Designing a nanobody against a Methanothrix DsrH family protein

Our target is a DsrH family protein from Methanothrix: MGPVVFLVDSPPYSYERAFGALNAAAVCLPIGSAVALYADGVYLALADQRGHLAGLLYAYPEIDVFAHEPSMAERGLLSCDLLDRVEMLDDLEFVERIKSFRAMVVM

We start from this nanobody, numbered sequentially along the chain: QVQLVESGGGLVQAGGSLRLSCAASGFTSDIILMGWYRQAPGKEREFVAAIALRGGNTYYADSVKGRFTISRDNAKNTVYLQMNSLKPEDTAVYYCAVLSLGGVTSLDDLVYWGQGTQVTVSS

Structure prediction before any mutation:
């Protein structure tokens, strides 16, 4: 078994969906896990996602979170307050990072 | 049906040039990048060059920077790799690659590979 990336490619309609993606990544930490934000999923990177989401990220510092920078740019999010833990990746970096995982689950 | 049509390979002497092309059709998902990887005998497949279909950003392996140029035309989903100042170490099978996301559940669906075209650079 190997590391798993959870791809979030749609906006969180509610706190519960964002919490679900991060909680799934936390459950998979023993085998390695990350969260990838693409398309409308990049809204999860905004710092105003407060409360339990921020707490979950602080409780599990081993969860890598990375976002597709062109998706952020297309949505005007590069000037917004973002979560400190989110690594911004260009097109090639993003795809190559995802390829480095053993499995991908689309949330 | 997804289809990649590659052309442009062949035999060339060191210092020469070749131009590869790749046309993609039948994709229903979002294409992020098109480009080339290459594989020499006994080696792993390595990245060569890619171009983003939105924004037009280009990416090159260090070993080809300044010698290879990737471009696209306004024809749908067609990219070109201009290979100048070719060296014997550029000898490989060049695979067109289409990288897309959305709607897929497996890493195996992230990259579509062409059949490959042989490039041979004689010294």
């Amino acid at each position: 078994m190997g590391p798993v990336v959870f791809l979030v490619d749609s906006p969180p309609y509610s706190y519960e969906r964002a919490f679900g993606a991060l909680n799934a990544a936390a459950v998979c930490l023993p085998i390695g896990s990350a969260v990838a934000l693409y398309a409308d999923g990049v809204y999860l990177a905004l710092a105003d996602q407060r409360g339990h989401l921020a707490g979950l990220l602080y409780a599990y510092p081993e969860i890598d979170v990375f976002a597709h920078e062109p998706s952020m740019a297309e949505r005007g999010l590069l000037s917004c307050d973002l979560l400190d833990r989110v690594e911004m990746l260009d097109d090639l970096e993003f795809v190559e990072r995802i390829k480095s995982f053993r499995a991908m689950v689309v949330m | 049906q997804v289809q990649l049509v590659e052309s442009g390979g062949g035999l060339v002497q060191a210092g020469g040039s070749l131009r590869l092309s790749c046309a993609a059709s039948g994709f229903t998902s979002d294409i992020i990048l098109m480009g080339w990887y290459r594989q020499a005998p006994g080696k792993e497949r390595e990245f060569v060059a890619a171009i983003a279909l939105r924004g037009g950003n280009t990416y090159y392996a260090d070993s080809v920077k300044g010698r290879f140029t990737i471009s696209r035309d306004n024809a749908k989903n067609t990219v070109y790799l201009q290979m100048n100042s070719l060296k014997p170490e550029d000898t490989a099978v060049y695979y067109c690659a289409v990288l897309s996301l959305g709607g897929v559940t497996s890493l195996d669906d992230l990259v579509y590979w062409g059949q490959g075209t042989q490039v041979t650079v004689s010294s």

All the structures and binding outcomes here are computed, and none has been measured.

We begin with two changes in the nanobody's CDR3, Ser106Gln and Leu107Glu. Ser106 only grazes the target's Met104, while Leu107 rests against its Ile98, Arg102, Ala103 and Met104. The pair is predicted to impair binding severely, so the starting design remains the current lead. No reliable bound structure emerges. A charge on that largely greasy patch is a plausible cause, though we cannot separate the two changes.

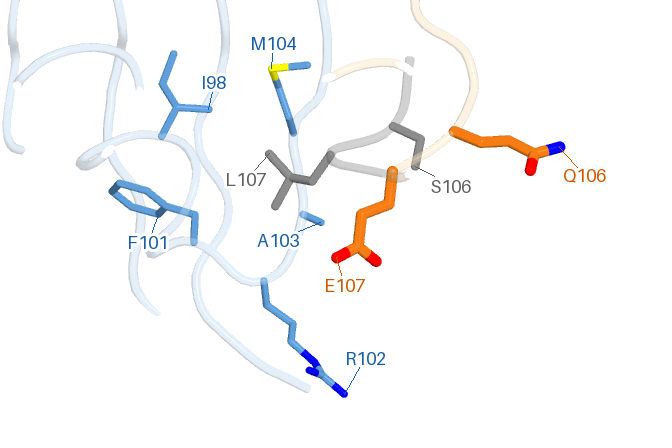
Ser106Gln and Leu107Glu are laid onto the earlier pose near target Ile98, Arg102 and Met104, with old side chains gray, new ones orange and target residues blue. In every panel, a dashed line is a polar contact in that particular model; the discussion ignores those that don't recur across predictions.

Next comes Leu99Trp, also in CDR3, where the leucine touches target Val95. This is predicted to improve binding, and we carry it forward. The tryptophan keeps Val95 and reaches Glu96 and Lys99 too, so its broad ring probably helps by covering more of that target helix.

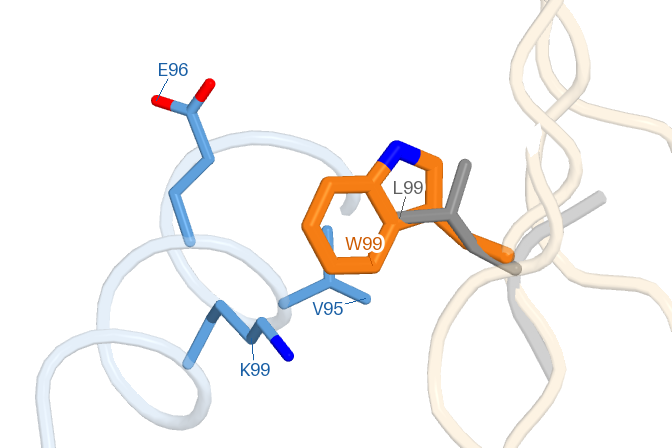
Leu99Trp is shown with target Val95, Glu96 and Lys99.

Along the same loop, Leu101Phe replaces a leucine nestled against target Tyr38, Phe94 and Ile98. The prediction is impaired binding, and the leucine stays. Phenylalanine meets the same partners, but the binder's Leu110 loses touch with target Lys99. Perhaps the bulkier ring nudges the loop out of place.

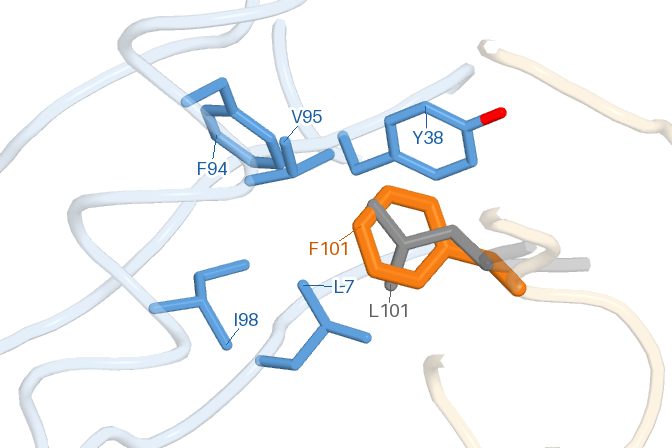
Leu101Phe appears among target Tyr38, Phe94 and Ile98.

Now to CDR2 and Tyr59Arg. The tyrosine lies across target Asp90, Asp91 and Leu92. Arginine is predicted to impair binding, so we leave it behind. It forms a salt bridge with Asp90 and keeps Leu92, but both it and the binder's Ile32 lose Asp91. The new charge pair apparently does not make up for the poorer fit.

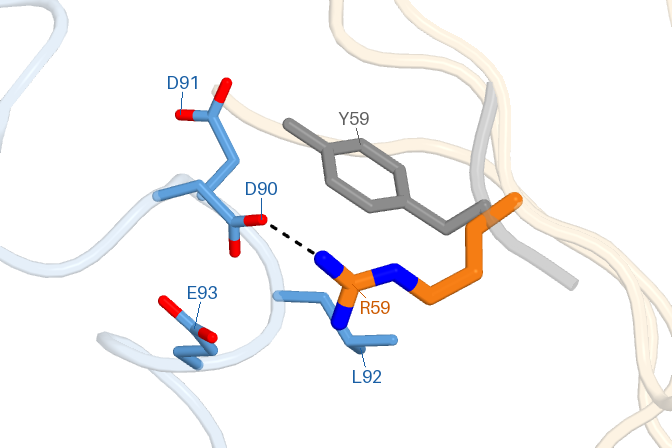
Tyr59Arg is drawn beside target Asp90, Asp91 and Leu92.

This round combines Leu33Phe in CDR1 with Leu110Gln in CDR3. Leu33 touches target Asp91 and Leu92, and Leu110 touches target Ile98 and Lys99. Together they are predicted to impair binding greatly, and both are dropped. The variant finds no convincing position on the target. Crowding by the ring, loss of a hydrophobic contact, or both could be responsible.

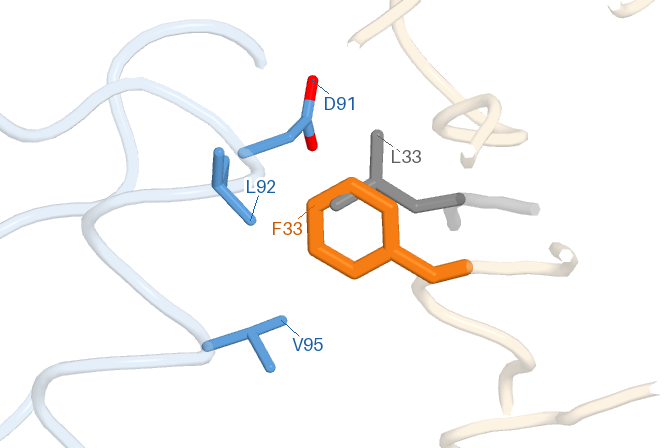
Leu33Phe is shown near target Asp91, Leu92 and Val95.

Leu53Gly removes a CDR2 side chain that has no lasting contact with the target. Predicted binding is about the same, and the current lead stands. Glycine finds no partner either, and although a few contacts shift elsewhere, this side chain seems to matter little.

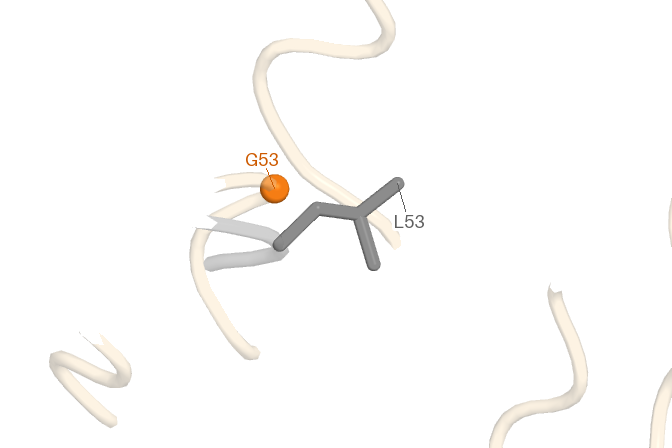
Leu53Gly appears with no target residue close enough to draw.

Back in CDR1, Leu33Ile moves the branch point of the side chain touching target Asp91 and Leu92. It leaves predicted binding essentially unchanged, so we keep leucine. Isoleucine reaches the same residues, presumably because it is so similar in size and greasiness.

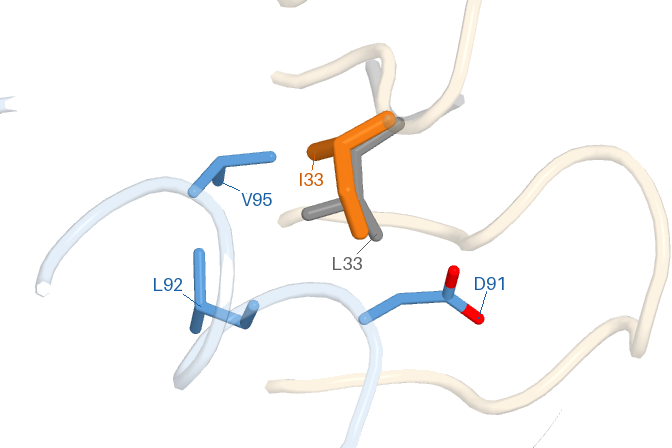
Leu33Ile sits beside target Asp91, Leu92 and Val95.

What about Tyr59Lys, replacing the ring that covers target Asp90, Asp91 and Leu92? Binding is predicted to hold about level, and tyrosine stays. Like arginine, lysine makes a salt bridge to Asp90 and touches Leu92. This time, though, the binder's Ile32 keeps target Asp91, which may be why lysine is better tolerated.

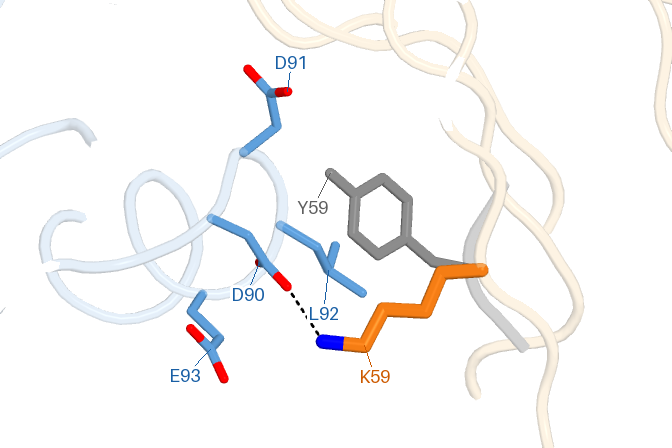
Tyr59Lys is shown with target Asp90, Asp91 and Leu92.

Leu107Phe enlarges the CDR3 residue lying on target Ile98, Arg102, Ala103 and Met104. The change is predicted to impair binding and is set aside. The ring keeps those partners and adds target Phe101, while the binder's Ile32 loses target Asp91. Extra bulk here may shift the nanobody, so a local gain need not help overall.

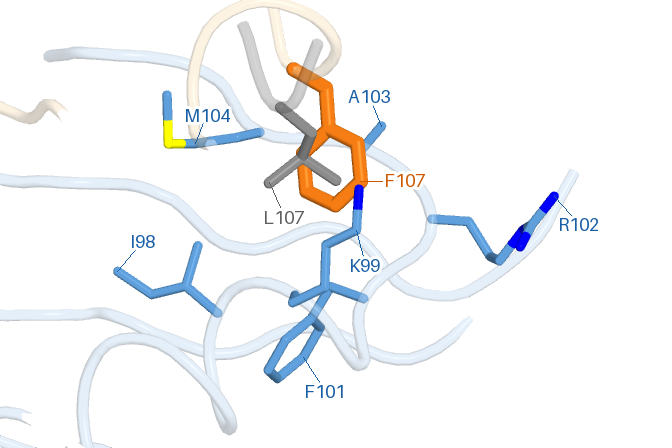
Leu107Phe appears with target Ile98, Phe101, Arg102, Ala103 and Met104.

Arg54Glu reverses the charge of a CDR2 residue that forms a salt bridge with target Glu74. We get a prediction of impaired binding, so arginine remains. The glutamate has no stable partner. Most likely, the cost comes from giving up the salt bridge and bringing like charges near each other.

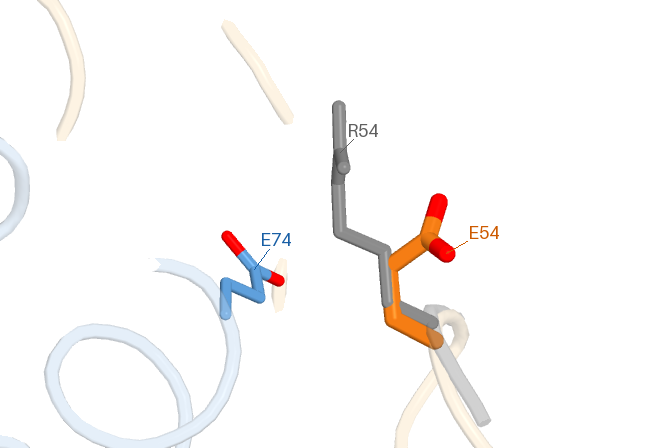
Arg54Glu is drawn with target Glu74.

Now we pair Ala52Gly in CDR2 with Val104Ile in CDR3. The alanine touches target Asp91, and the valine just brushes target Met104 and Val106. This combination is predicted to improve binding and becomes the current lead. Isoleucine settles against Met104, while glycine hardly reaches Asp91. The binder's Asp30 and Arg54 gain hydrogen bonds to target Tyr38, although its Leu33, Tyr37 and Phe47 lose contacts. The nanobody seems to reseat itself, and neither change can take the credit alone.

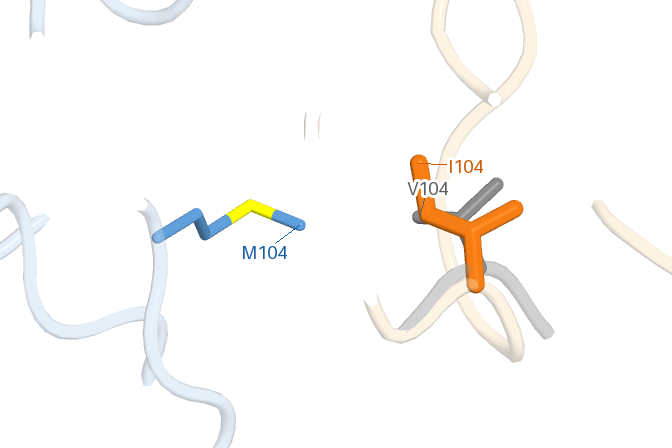
Val104Ile is shown beside target Met104.

Gly55His and Leu107Ile arrive together. In CDR2, the backbone of Gly55 hydrogen-bonds to target Asp91, and Leu107 now touches target Ile98, Phe101, Ala103 and Met104. Binding is predicted to be impaired, and we keep neither. Histidine meets target Pro70 and hydrogen-bonds to Glu74, but the binder's Arg54 loses target Tyr38, His68 and Pro70, and isoleucine loses Phe101. Histidine may displace its neighbor, or isoleucine may fit less well.

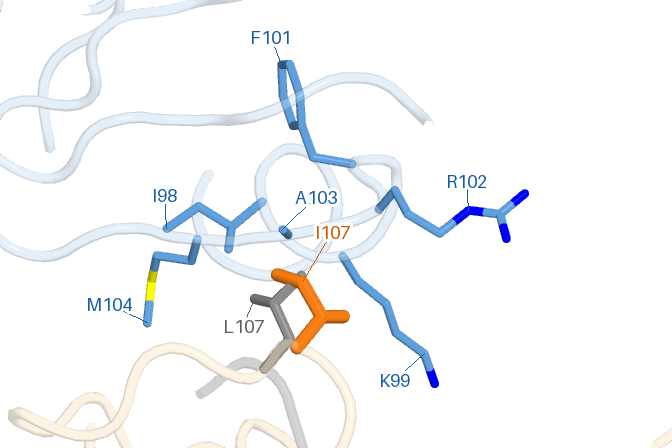
Leu107Ile appears near target Ile98, Phe101, Ala103 and Met104.

Gly56Lys adds a long, charged side chain where CDR2 only skims target Asp91. It is predicted to impair binding, so glycine stays. Lysine finds nothing to hold, and the binder's Arg54 and Gly55 lose their backbone hydrogen bonds to Asp91. Glycine probably permits a loop shape that those bonds need.

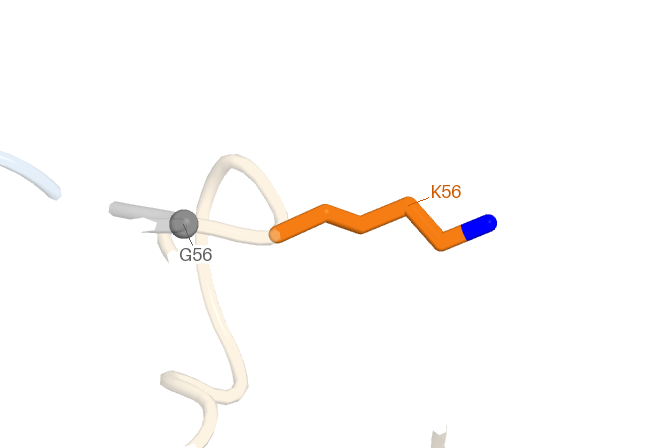
Gly56Lys is shown with no target residue near enough to include.

Here we combine Asp30Trp in CDR1 with Tyr59Lys. Asp30 touches and hydrogen-bonds to target Tyr38, while Tyr59 now hydrogen-bonds to target Asp90 and lies against it and Leu92. The two are predicted to impair binding sharply and are discarded. Tryptophan still touches Tyr38 and lysine Leu92, but both hydrogen bonds vanish, as do those from the binder's Arg54 to target Tyr38 and Asp91. Lysine's earlier neutrality casts suspicion on tryptophan, but that was a different lead, and here lysine makes no salt bridge.

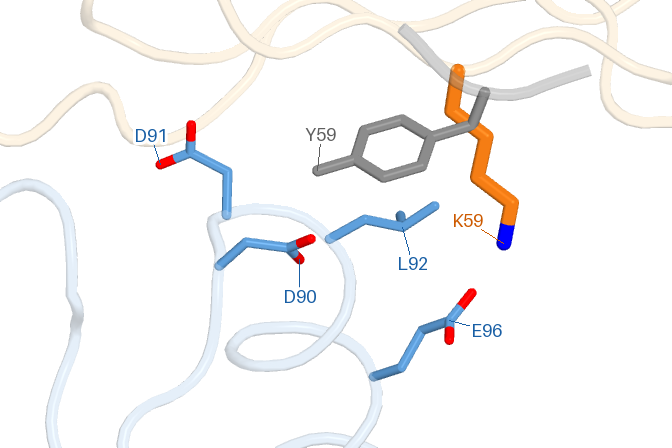
Tyr59Lys is drawn with target Asp90, Asp91, Leu92 and Glu96.

Tyr59Phe removes just the hydroxyl from the residue that touches target Leu92 and hydrogen-bonds to Asp90. That is predicted to impair binding, and the current lead holds. The ring lies against target Asp90, Asp91 and Leu92 without the hydrogen bond, and the binder's Arg54 loses target Tyr38 and Pro70. A polar link to Asp90 appears useful here.

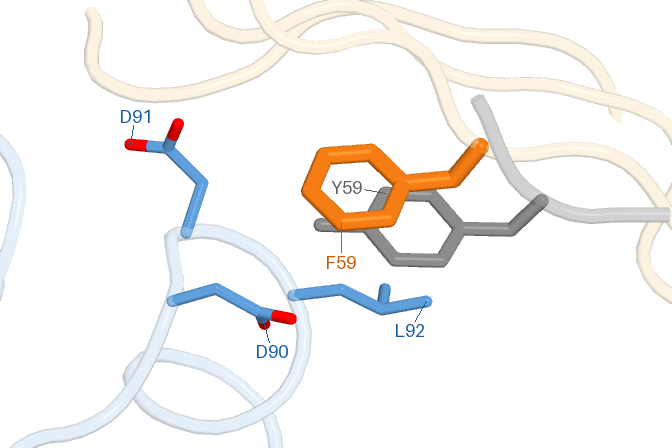
Tyr59Phe appears beside target Asp90, Asp91 and Leu92.

Leu33Val shortens a CDR1 side chain that, in the current lead, touches only target Leu92. Valine is predicted to improve binding, and we keep it. It reaches both Asp91 and Leu92. The binder's Phe47 also regains target Leu92, its Trp99 regains target Glu96, and its Leu53 backbone hydrogen-bonds to Asp91. Since isoleucine was neutral earlier, smaller size may be what lets the surfaces close up.

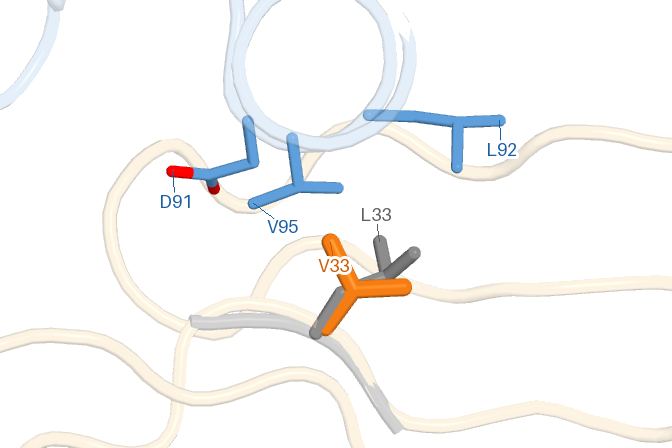
Leu33Val is shown with target Asp91, Leu92 and Val95.

The best design carries Leu33Val, Ala52Gly, Leu99Trp and Val104Ile, and is predicted to bind far better than the start: QVQLVESGGGLVQAGGSLRLSCAASGFTSDIIVMGWYRQAPGKEREFVAAIGLRGGNTYYADSVKGRFTISRDNAKNTVYLQMNSLKPEDTAVYYCAVWSLGGITSLDDLVYWGQGTQVTVSS

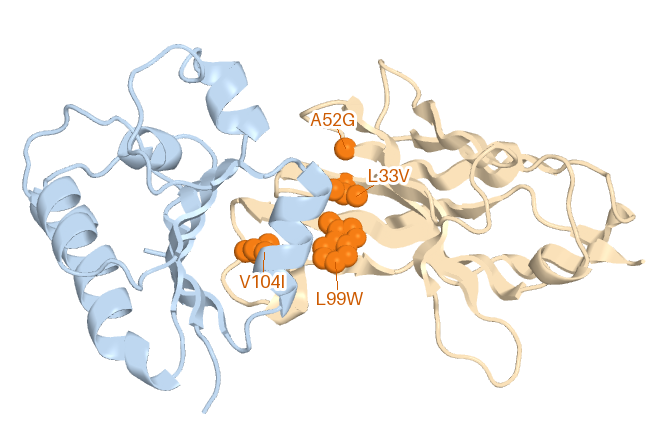
The final complex shows the target in pale blue and the binder in pale orange, with changed side chains as orange spheres.

So what does this target want? In CDR3, the predictions favor fitted hydrophobic side chains: tryptophan at 99 over target Val95, Glu96 and Lys99, and leucines at 101, 107 and 110 around target Ile98. They favor a compact valine at 33 against target Asp91 and Leu92, and isoleucine at 104 together with glycine at 52.

The favored polar contacts join the binder's Asp30 to target Tyr38, its Arg54 to Glu74, its Tyr59 to Asp90, and its CDR2 backbone, with glycines at 55 and 56, to Asp91. The predictions argue against phenylalanine at binder positions 59, 101 or 107, arginine at 59, glutamate at 54 and lysine at 56. More tentatively, because the changes came in pairs, they discourage bulky rings at 30 and 33 and polar residues at 107 and 110.